# Nanobody variants against a ParE-like toxin

The surface this nanobody covers has a strand region rich in aromatic and aliphatic side chains, a helical stretch carrying a phenylalanine and a tryptophan side by side, and a small polar edge. It belongs to a ParE-like toxin from a type II ParDE toxin-antitoxin system of Paenibacillus.

The target sequence: MTNNRYTVLWSSHARVSLAHMQTFKVDPMNVFRRSKSILSSEPDNKAYGISDFPGFSFNGYAWTLVGNVVIVYKVDAAMHNVYVDACYFANSGNAHHIFWGIDPDEE

The starting nanobody: EVQLVESGGGLVQPGGSLRLSCAASGFTSRSYTDSWVRQAPGKGLEWIGRINARGNTNYNPSLESLVTISRDNSKNTLYLQMNSLRAEDTATYYCARLVAEFIPGGVLLYEYWGQGTTVTVSS

The predicted pose of the binder on its target:
Amino acid sequence: MTNNRYTVLWSSHARVSLAHMQTFKVDPMNVFRRSKSILSSEPDNKAYGISDFPGFSFNGYAWTLVGNVVIVYKVDAAMHNVYVDACYFANSGNAHHIFWGIDPDEE
Amino acid sequence: EVQLVESGGGLVQPGGSLRLSCAASGFTSRSYTDSWVRQAPGKGLEWIGRINARGNTNYNPSLESLVTISRDNSKNTLYLQMNSLRAEDTATYYCARLVAEFIPGGVLLYEYWGQGTTVTVSS
């Protein structure tokens, strides 16, 4: 996948948010590493949805799920960059990762 | 009330084609992803693929050449086109929707399933 791989760049804001999720027993380094693996290939197709909520700062961004963390990102196809600008803890145990095509160890 | 209803299942001969539909109603959120999932008799659930509101798709690699997922937003309906059907494609086919609600301080995820439609591939 050498010519189609995207560089995944986490903003300082998103990295701080991820670190705070240790209070929910999230391993920040695991999420960080897996997000880079997942989003470096076909990042538009990895999007579960596009944010469109009243008052949400990241409307128009794509989002996907890594473990219990929703990753909010924007794709710059011209630069082959993915910008992760926010992440949030997902308060639901009902989402089944296997049914949504995410492999927990996708590297 | 939110609802997903599959239709279009039935008996089809090997080598045939079939298009399944999933009609969505009662949903107010615009941030969601939809998947097709199947379960063959005596087997576990197998993810077929998903489609988001922009029409971007992601498929199970083992099925990618055999299926196409599409949507018609004016009808709130998603489709699964299956071609070159084989006996092993006999299964109950489900559509499912994952809805994200972004709130101050977090995200709430809601998972909705249809009741399924049965496809039998038999000569």

Every structure and outcome here is computed rather than measured. Residues are numbered sequentially along each chain, not by an antibody scheme. Each trial makes one or more replacements in the binder and is compared with the reference, the best design up to that point.

1. Valine in place of Arg50 in CDR2, with serine in place of Glu111 in CDR3, is disfavored by the calculation. In the reference, Arg50 lies against target Tyr48 and hydrogen bonds to the backbone of target Trp100, while Glu111 bonds to the target's His96 and Trp100. The variant cannot be placed reliably on the target, so its contacts are unknown. The shorter side chains probably cannot span the same gaps, though their effects cannot be separated.

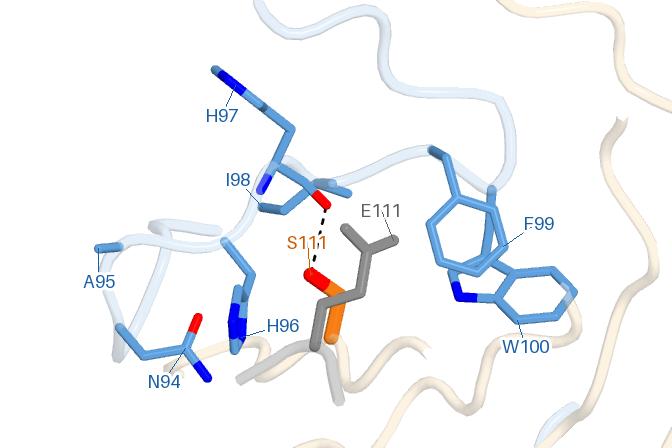
Serine in place of Glu111 beside target His96 and Trp100, with the old side chain gray, the new one orange and the target's residues blue. These views use one predicted model apiece and draw its polar contacts as dashes; the text follows the consensus of the predictions, so the two can differ.

2. With leucine in place of Arg54 in CDR2, the calculation shows no real preference, and the reference stays. Either side chain rests on target Ile50, which suggests that this contact needs some hydrocarbon but no positive charge.

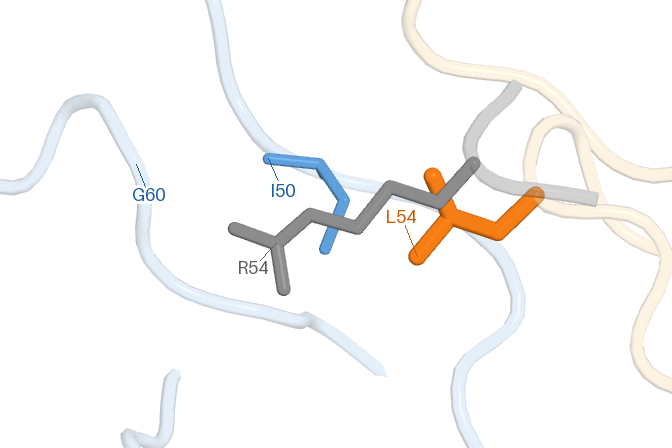
Leucine in place of Arg54, near target Ile50 and Gly60.

3. Asparagine in place of Ser35 in CDR1 comes out about level with the reference and is not kept. Serine touches target Trp100, whereas asparagine touches the neighboring Phe99. A few nearby contacts go, including that of binder Thr33 with target Trp100, but a slightly larger neutral, polar residue appears tolerable in this setting.

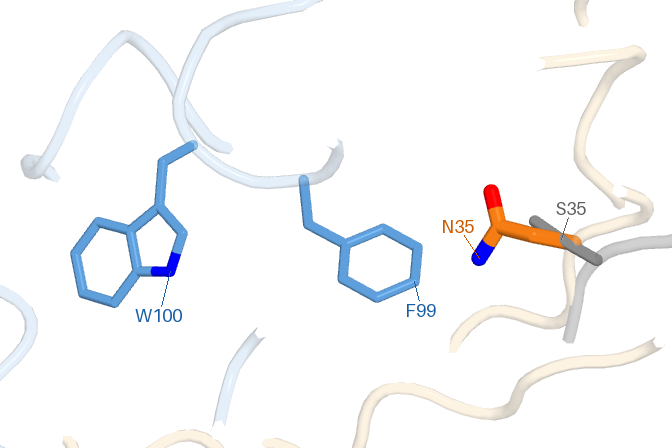
Asparagine in place of Ser35, with target Phe99 and Trp100.

4. Isoleucine in place of Thr33 in CDR1 is favored by the calculation, and this variant becomes the reference. Threonine hydrogen bonds to the backbone of target Tyr48 and touches that residue and Trp100. Isoleucine gives up the bond and sits against the target's Tyr48 and Phe99. Binder Ser35 also moves its contact from target Trp100 to Phe99 and gains a hydrogen bond to the backbone of target Ile98. A larger nonpolar side chain seems to suit these two aromatic rings better than a hydroxyl does.

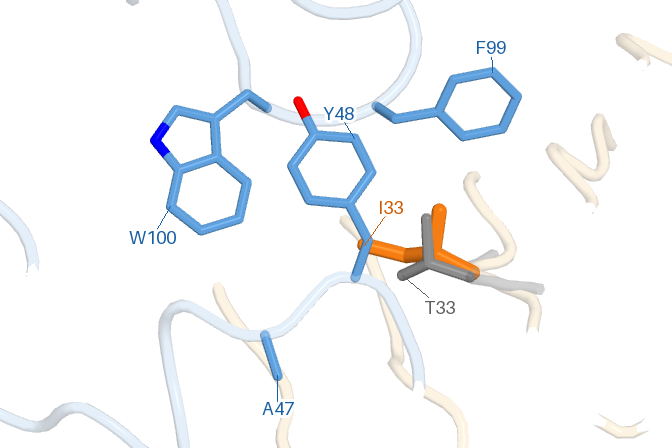
Isoleucine in place of Thr33, among target Tyr48, Phe99 and Trp100.

5. Valine in place of Ile33, together with aspartate in place of Ser35, is strongly disfavored. Valine still touches target Tyr48 but no longer reaches Phe99. Aspartate makes no lasting contact with the target, so serine's bond to the target's Ile98 backbone is gone. Thinner packing and a charge beside a hydrophobic patch are both plausible costs, and the trial does not distinguish them.

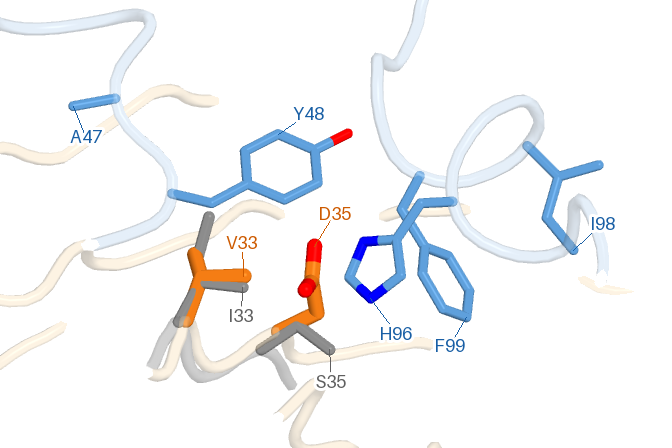
Valine in place of Ile33 and aspartate in place of Ser35, near target Tyr48, Ile98 and Phe99.

6. Glutamine goes in place of Ala96 at the base of CDR3, and the calculation disfavors it by a wide margin. Like alanine, it touches target Phe99, and it adds a hydrogen bond to the backbone of target His97. However, binder Ile33 and Ser35 both lose target Phe99, and Ser35 loses its backbone bond. The longer side chain probably disturbs the seating of the target's helix, at a cost the new bonds do not repay.

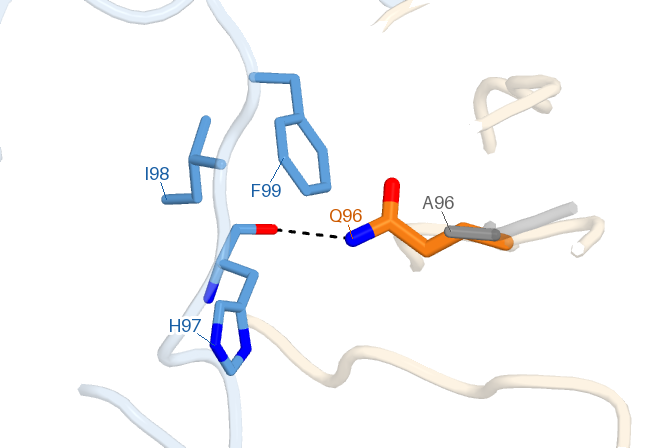
Glutamine in place of Ala96, beside target His97, Ile98 and Phe99.

7. Leucine in place of Ser35, paired with phenylalanine in place of Leu98 in CDR3, is heavily disfavored. Binder Leu98 fits against the target's Tyr48, Ala95 and Phe99, while phenylalanine only grazes target Ile98 and Phe99. Leucine at 35 cannot make serine's side-chain hydrogen bond and finds no stable partner on the target. More bulk yields less contact, which suggests crowding by one or both replacements.

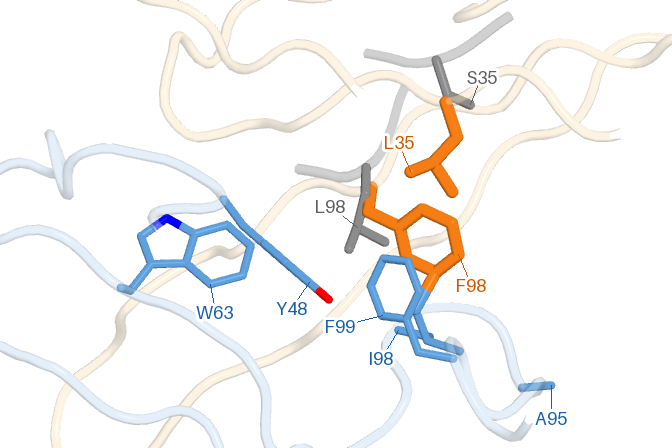
Phenylalanine in place of Leu98 and leucine in place of Ser35, with target Tyr48, Ala95, Ile98 and Phe99.

8. Glutamate in place of Ile33 is strongly disfavored by the calculation. No dependable model of the complex emerges, so there are no new contacts to inspect. Isoleucine lies against target Tyr48 and Phe99, and a carboxylate there would presumably have to shed water with no opposite charge to compensate.

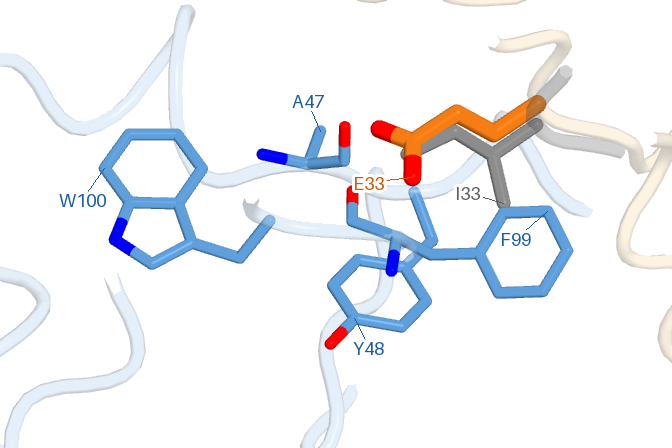
Glutamate in place of Ile33, near target Tyr48, Phe99 and Trp100.

9. Phenylalanine in place of Asn56 in CDR2 is favored and is carried forward. Asparagine touches only target Asn45, whereas the ring covers both Asp44 and Asn45. Binder Arg50 gains hydrogen bonds to the side chain and backbone of target Asn45, and binder Asn52 also bonds to that backbone. The broad ring may steady this polar edge while its neighbors supply the hydrogen bonds.

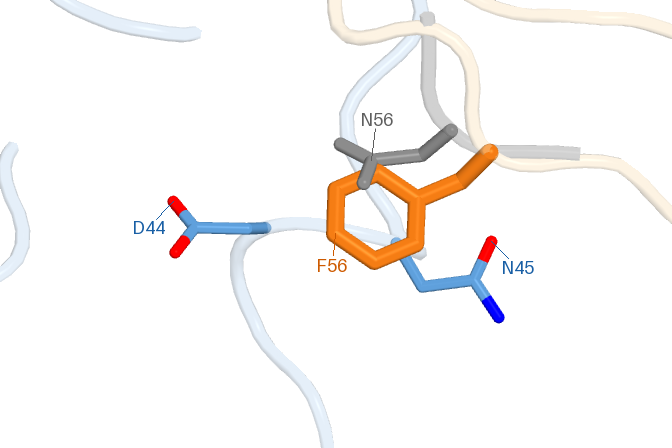
Phenylalanine in place of Asn56, beside target Asp44 and Asn45.

10. With valine in place of Ser31 in CDR1 and leucine in place of Glu101 in CDR3, the design is sharply disfavored. Serine hydrogen bonds to the target's Ile50 backbone and to its Trp63, while valine simply rests against target Asp52, Phe53 and Trp63. Binder position 101 touches target Phe53 either way. Further off, binder Ser35 and Trp47 lose their bonds to the backbone of target Ile98. The missing hydroxyl is a plausible cause, but neither replacement is tested alone.

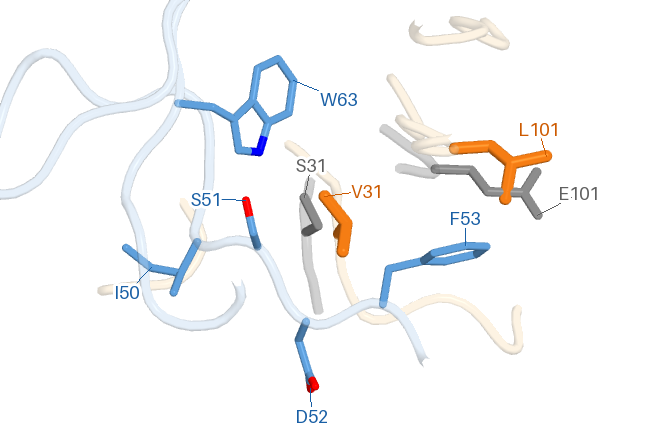
Valine in place of Ser31 and leucine in place of Glu101, with target Ile50, Asp52, Phe53 and Trp63.

11. Given leucine in place of Ile33, the calculation disfavors the variant. Leucine keeps target Tyr48 and Phe99 and even reaches Trp100. Yet binder Ala53 loses its backbone pairing with target Tyr48, and binder Trp47 loses its bond to target Ile98. Since the two side chains are isomers, shape seems to matter here as well as hydrophobicity.

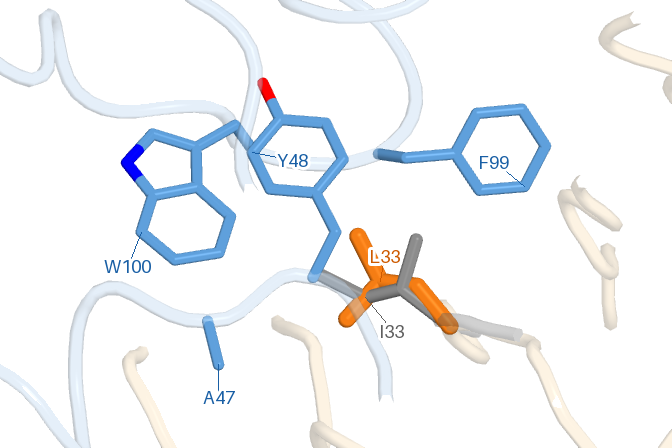
Leucine in place of Ile33, among target Tyr48, Phe99 and Trp100.

12. Aspartate in place of the binder's Phe56 is disfavored. Where the ring covers target Asp44 and Asn45, aspartate makes only a glancing contact with Asp44, and binder Arg50 loses its bonds to target Asn45. Repulsion between the two aspartates may contribute, but neutral asparagine also ranks below phenylalanine, so lost surface coverage probably matters too.

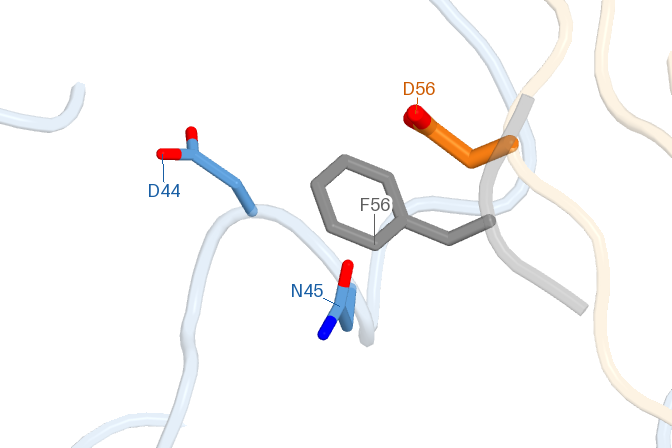
Aspartate in place of binder Phe56, beside target Asp44 and Asn45.

13. Threonine in place of Ile33, along with tyrosine in place of binder Phe56, is disfavored by a large margin. Tyrosine keeps the ring's contacts with target Asp44 and Asn45. Threonine regains its bond to the backbone of target Tyr48 but misses Phe99, and binder Ser35 and Trp47 no longer bond to target Ile98. Trial 4 suggests that threonine accounts for some of the drop, while tyrosine's share remains unknown.

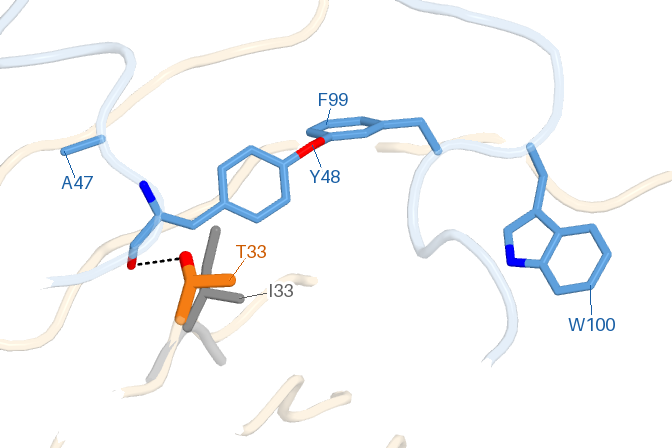
Threonine in place of Ile33, near target Tyr48, Phe99 and Trp100.

14. Tyrosine in place of Arg54, with arginine in place of Leu108 in CDR3, is favored by the calculation, and both enter the reference. Arg54 touches only target Ile50, whereas tyrosine spreads across the target's Asp44, Ala47, Ile50 and Ala62. Binder Ala53 now meets target Ile50 as well. Neither residue at 108 holds a steady contact with the target. The ring's wider footprint is the visible explanation, and it fits leucine's lack of effect at 54, but a contribution from Arg108 cannot be excluded.

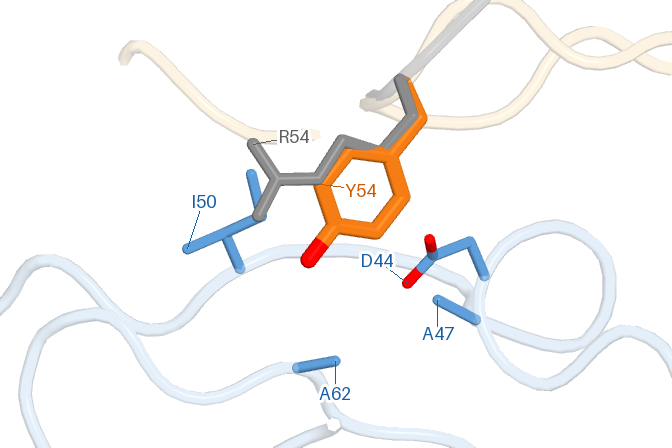
Tyrosine in place of Arg54, with target Asp44, Ala47, Ile50 and Ala62.

15. Phenylalanine in place of Leu98, this time alone, is strongly disfavored. Leucine touches target Tyr48 and Phe99. The ring keeps Tyr48 but leaves Phe99 for the target's Trp63 and Leu65. Binder Ala96 also loses target Phe99, and binder Ser35 loses its bond to target Ile98. Extra contact with the strands apparently does not make up for a looser fit against the helix.

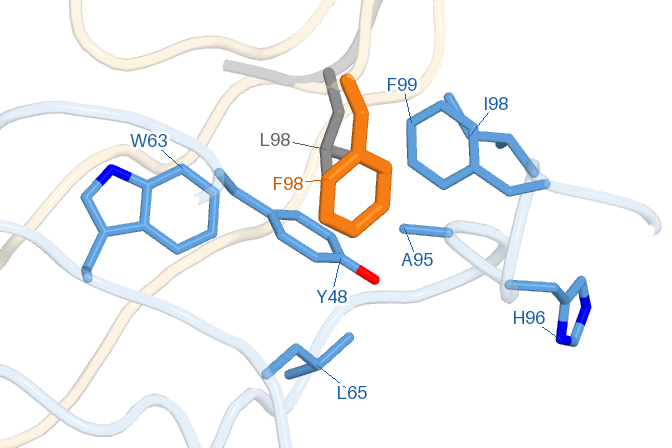
Phenylalanine in place of Leu98, among target Tyr48, Trp63, Leu65 and Phe99.

16. Alanine in place of Val107 and leucine in place of Arg108, both in CDR3, give a variant that the calculation heavily disfavors. Valine sits against target Val70 and Tyr88. In the variant the binder shifts its position, and alanine instead makes a backbone hydrogen bond with target Asn68. Binder Ile33 and Ser35 lose target Phe99, while position 108 still has no lasting contact. Valine may act as a hydrophobic anchor for the loop, though the two replacements are not separated.

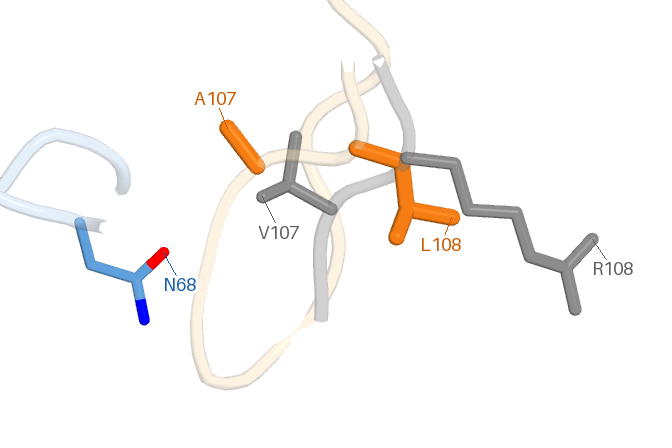
Alanine in place of Val107 and leucine in place of Arg108 near target Asn68, with the old binder laid onto the new pose.

The best design overall is the one from trial 14. It differs from the start by carrying Ile33, Tyr54, Phe56 and Arg108. The calculation strongly favors it over the starting nanobody, and its interface is predicted with confidence.

Its sequence: EVQLVESGGGLVQPGGSLRLSCAASGFTSRSYIDSWVRQAPGKGLEWIGRINAYGFTNYNPSLESLVTISRDNSKNTLYLQMNSLRAEDTATYYCARLVAEFIPGGVRLYEYWGQGTTVTVSS

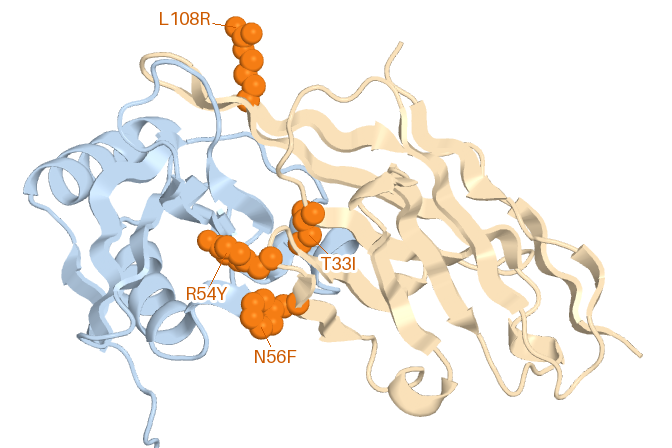
The whole final complex, with the target pale blue, the binder pale orange and the side chains that differ from the start as orange spheres.

The predictions favor a binder that fits closely around the target's Tyr48 and Phe99 with aliphatic side chains of particular sizes: isoleucine at 33, alanine at 96 and leucine at 98. Beside them, a small neutral, polar residue suits position 35, where serine joins binder Trp47 in hydrogen bonding to the backbone of target Ile98.

At the target's Asp44 and Asn45 edge, the predictions favor aromatic cover from CDR2. The evidence is direct for phenylalanine at 56, while tyrosine at 54 is favored in company with Arg108. Binder Arg50 and Asn52 supply the hydrogen bonds there. Over the strands, the best model uses the binder's hydrophobic Phe102, Val107 and Leu109 to cover target Trp63, Leu65, Val70 and Tyr88, and keeps binder Ser31 bonded to the backbone of target Ile50, although none of these positions is tested alone.

The calculation argues against negative charge at binder positions 33 and 56, added bulk at 96 and 98, and even a change of branching at 33. New contacts are a poor guide by themselves, since several disfavored variants gain some while losing part of their modelled hold on the target's Ile98 and Phe99.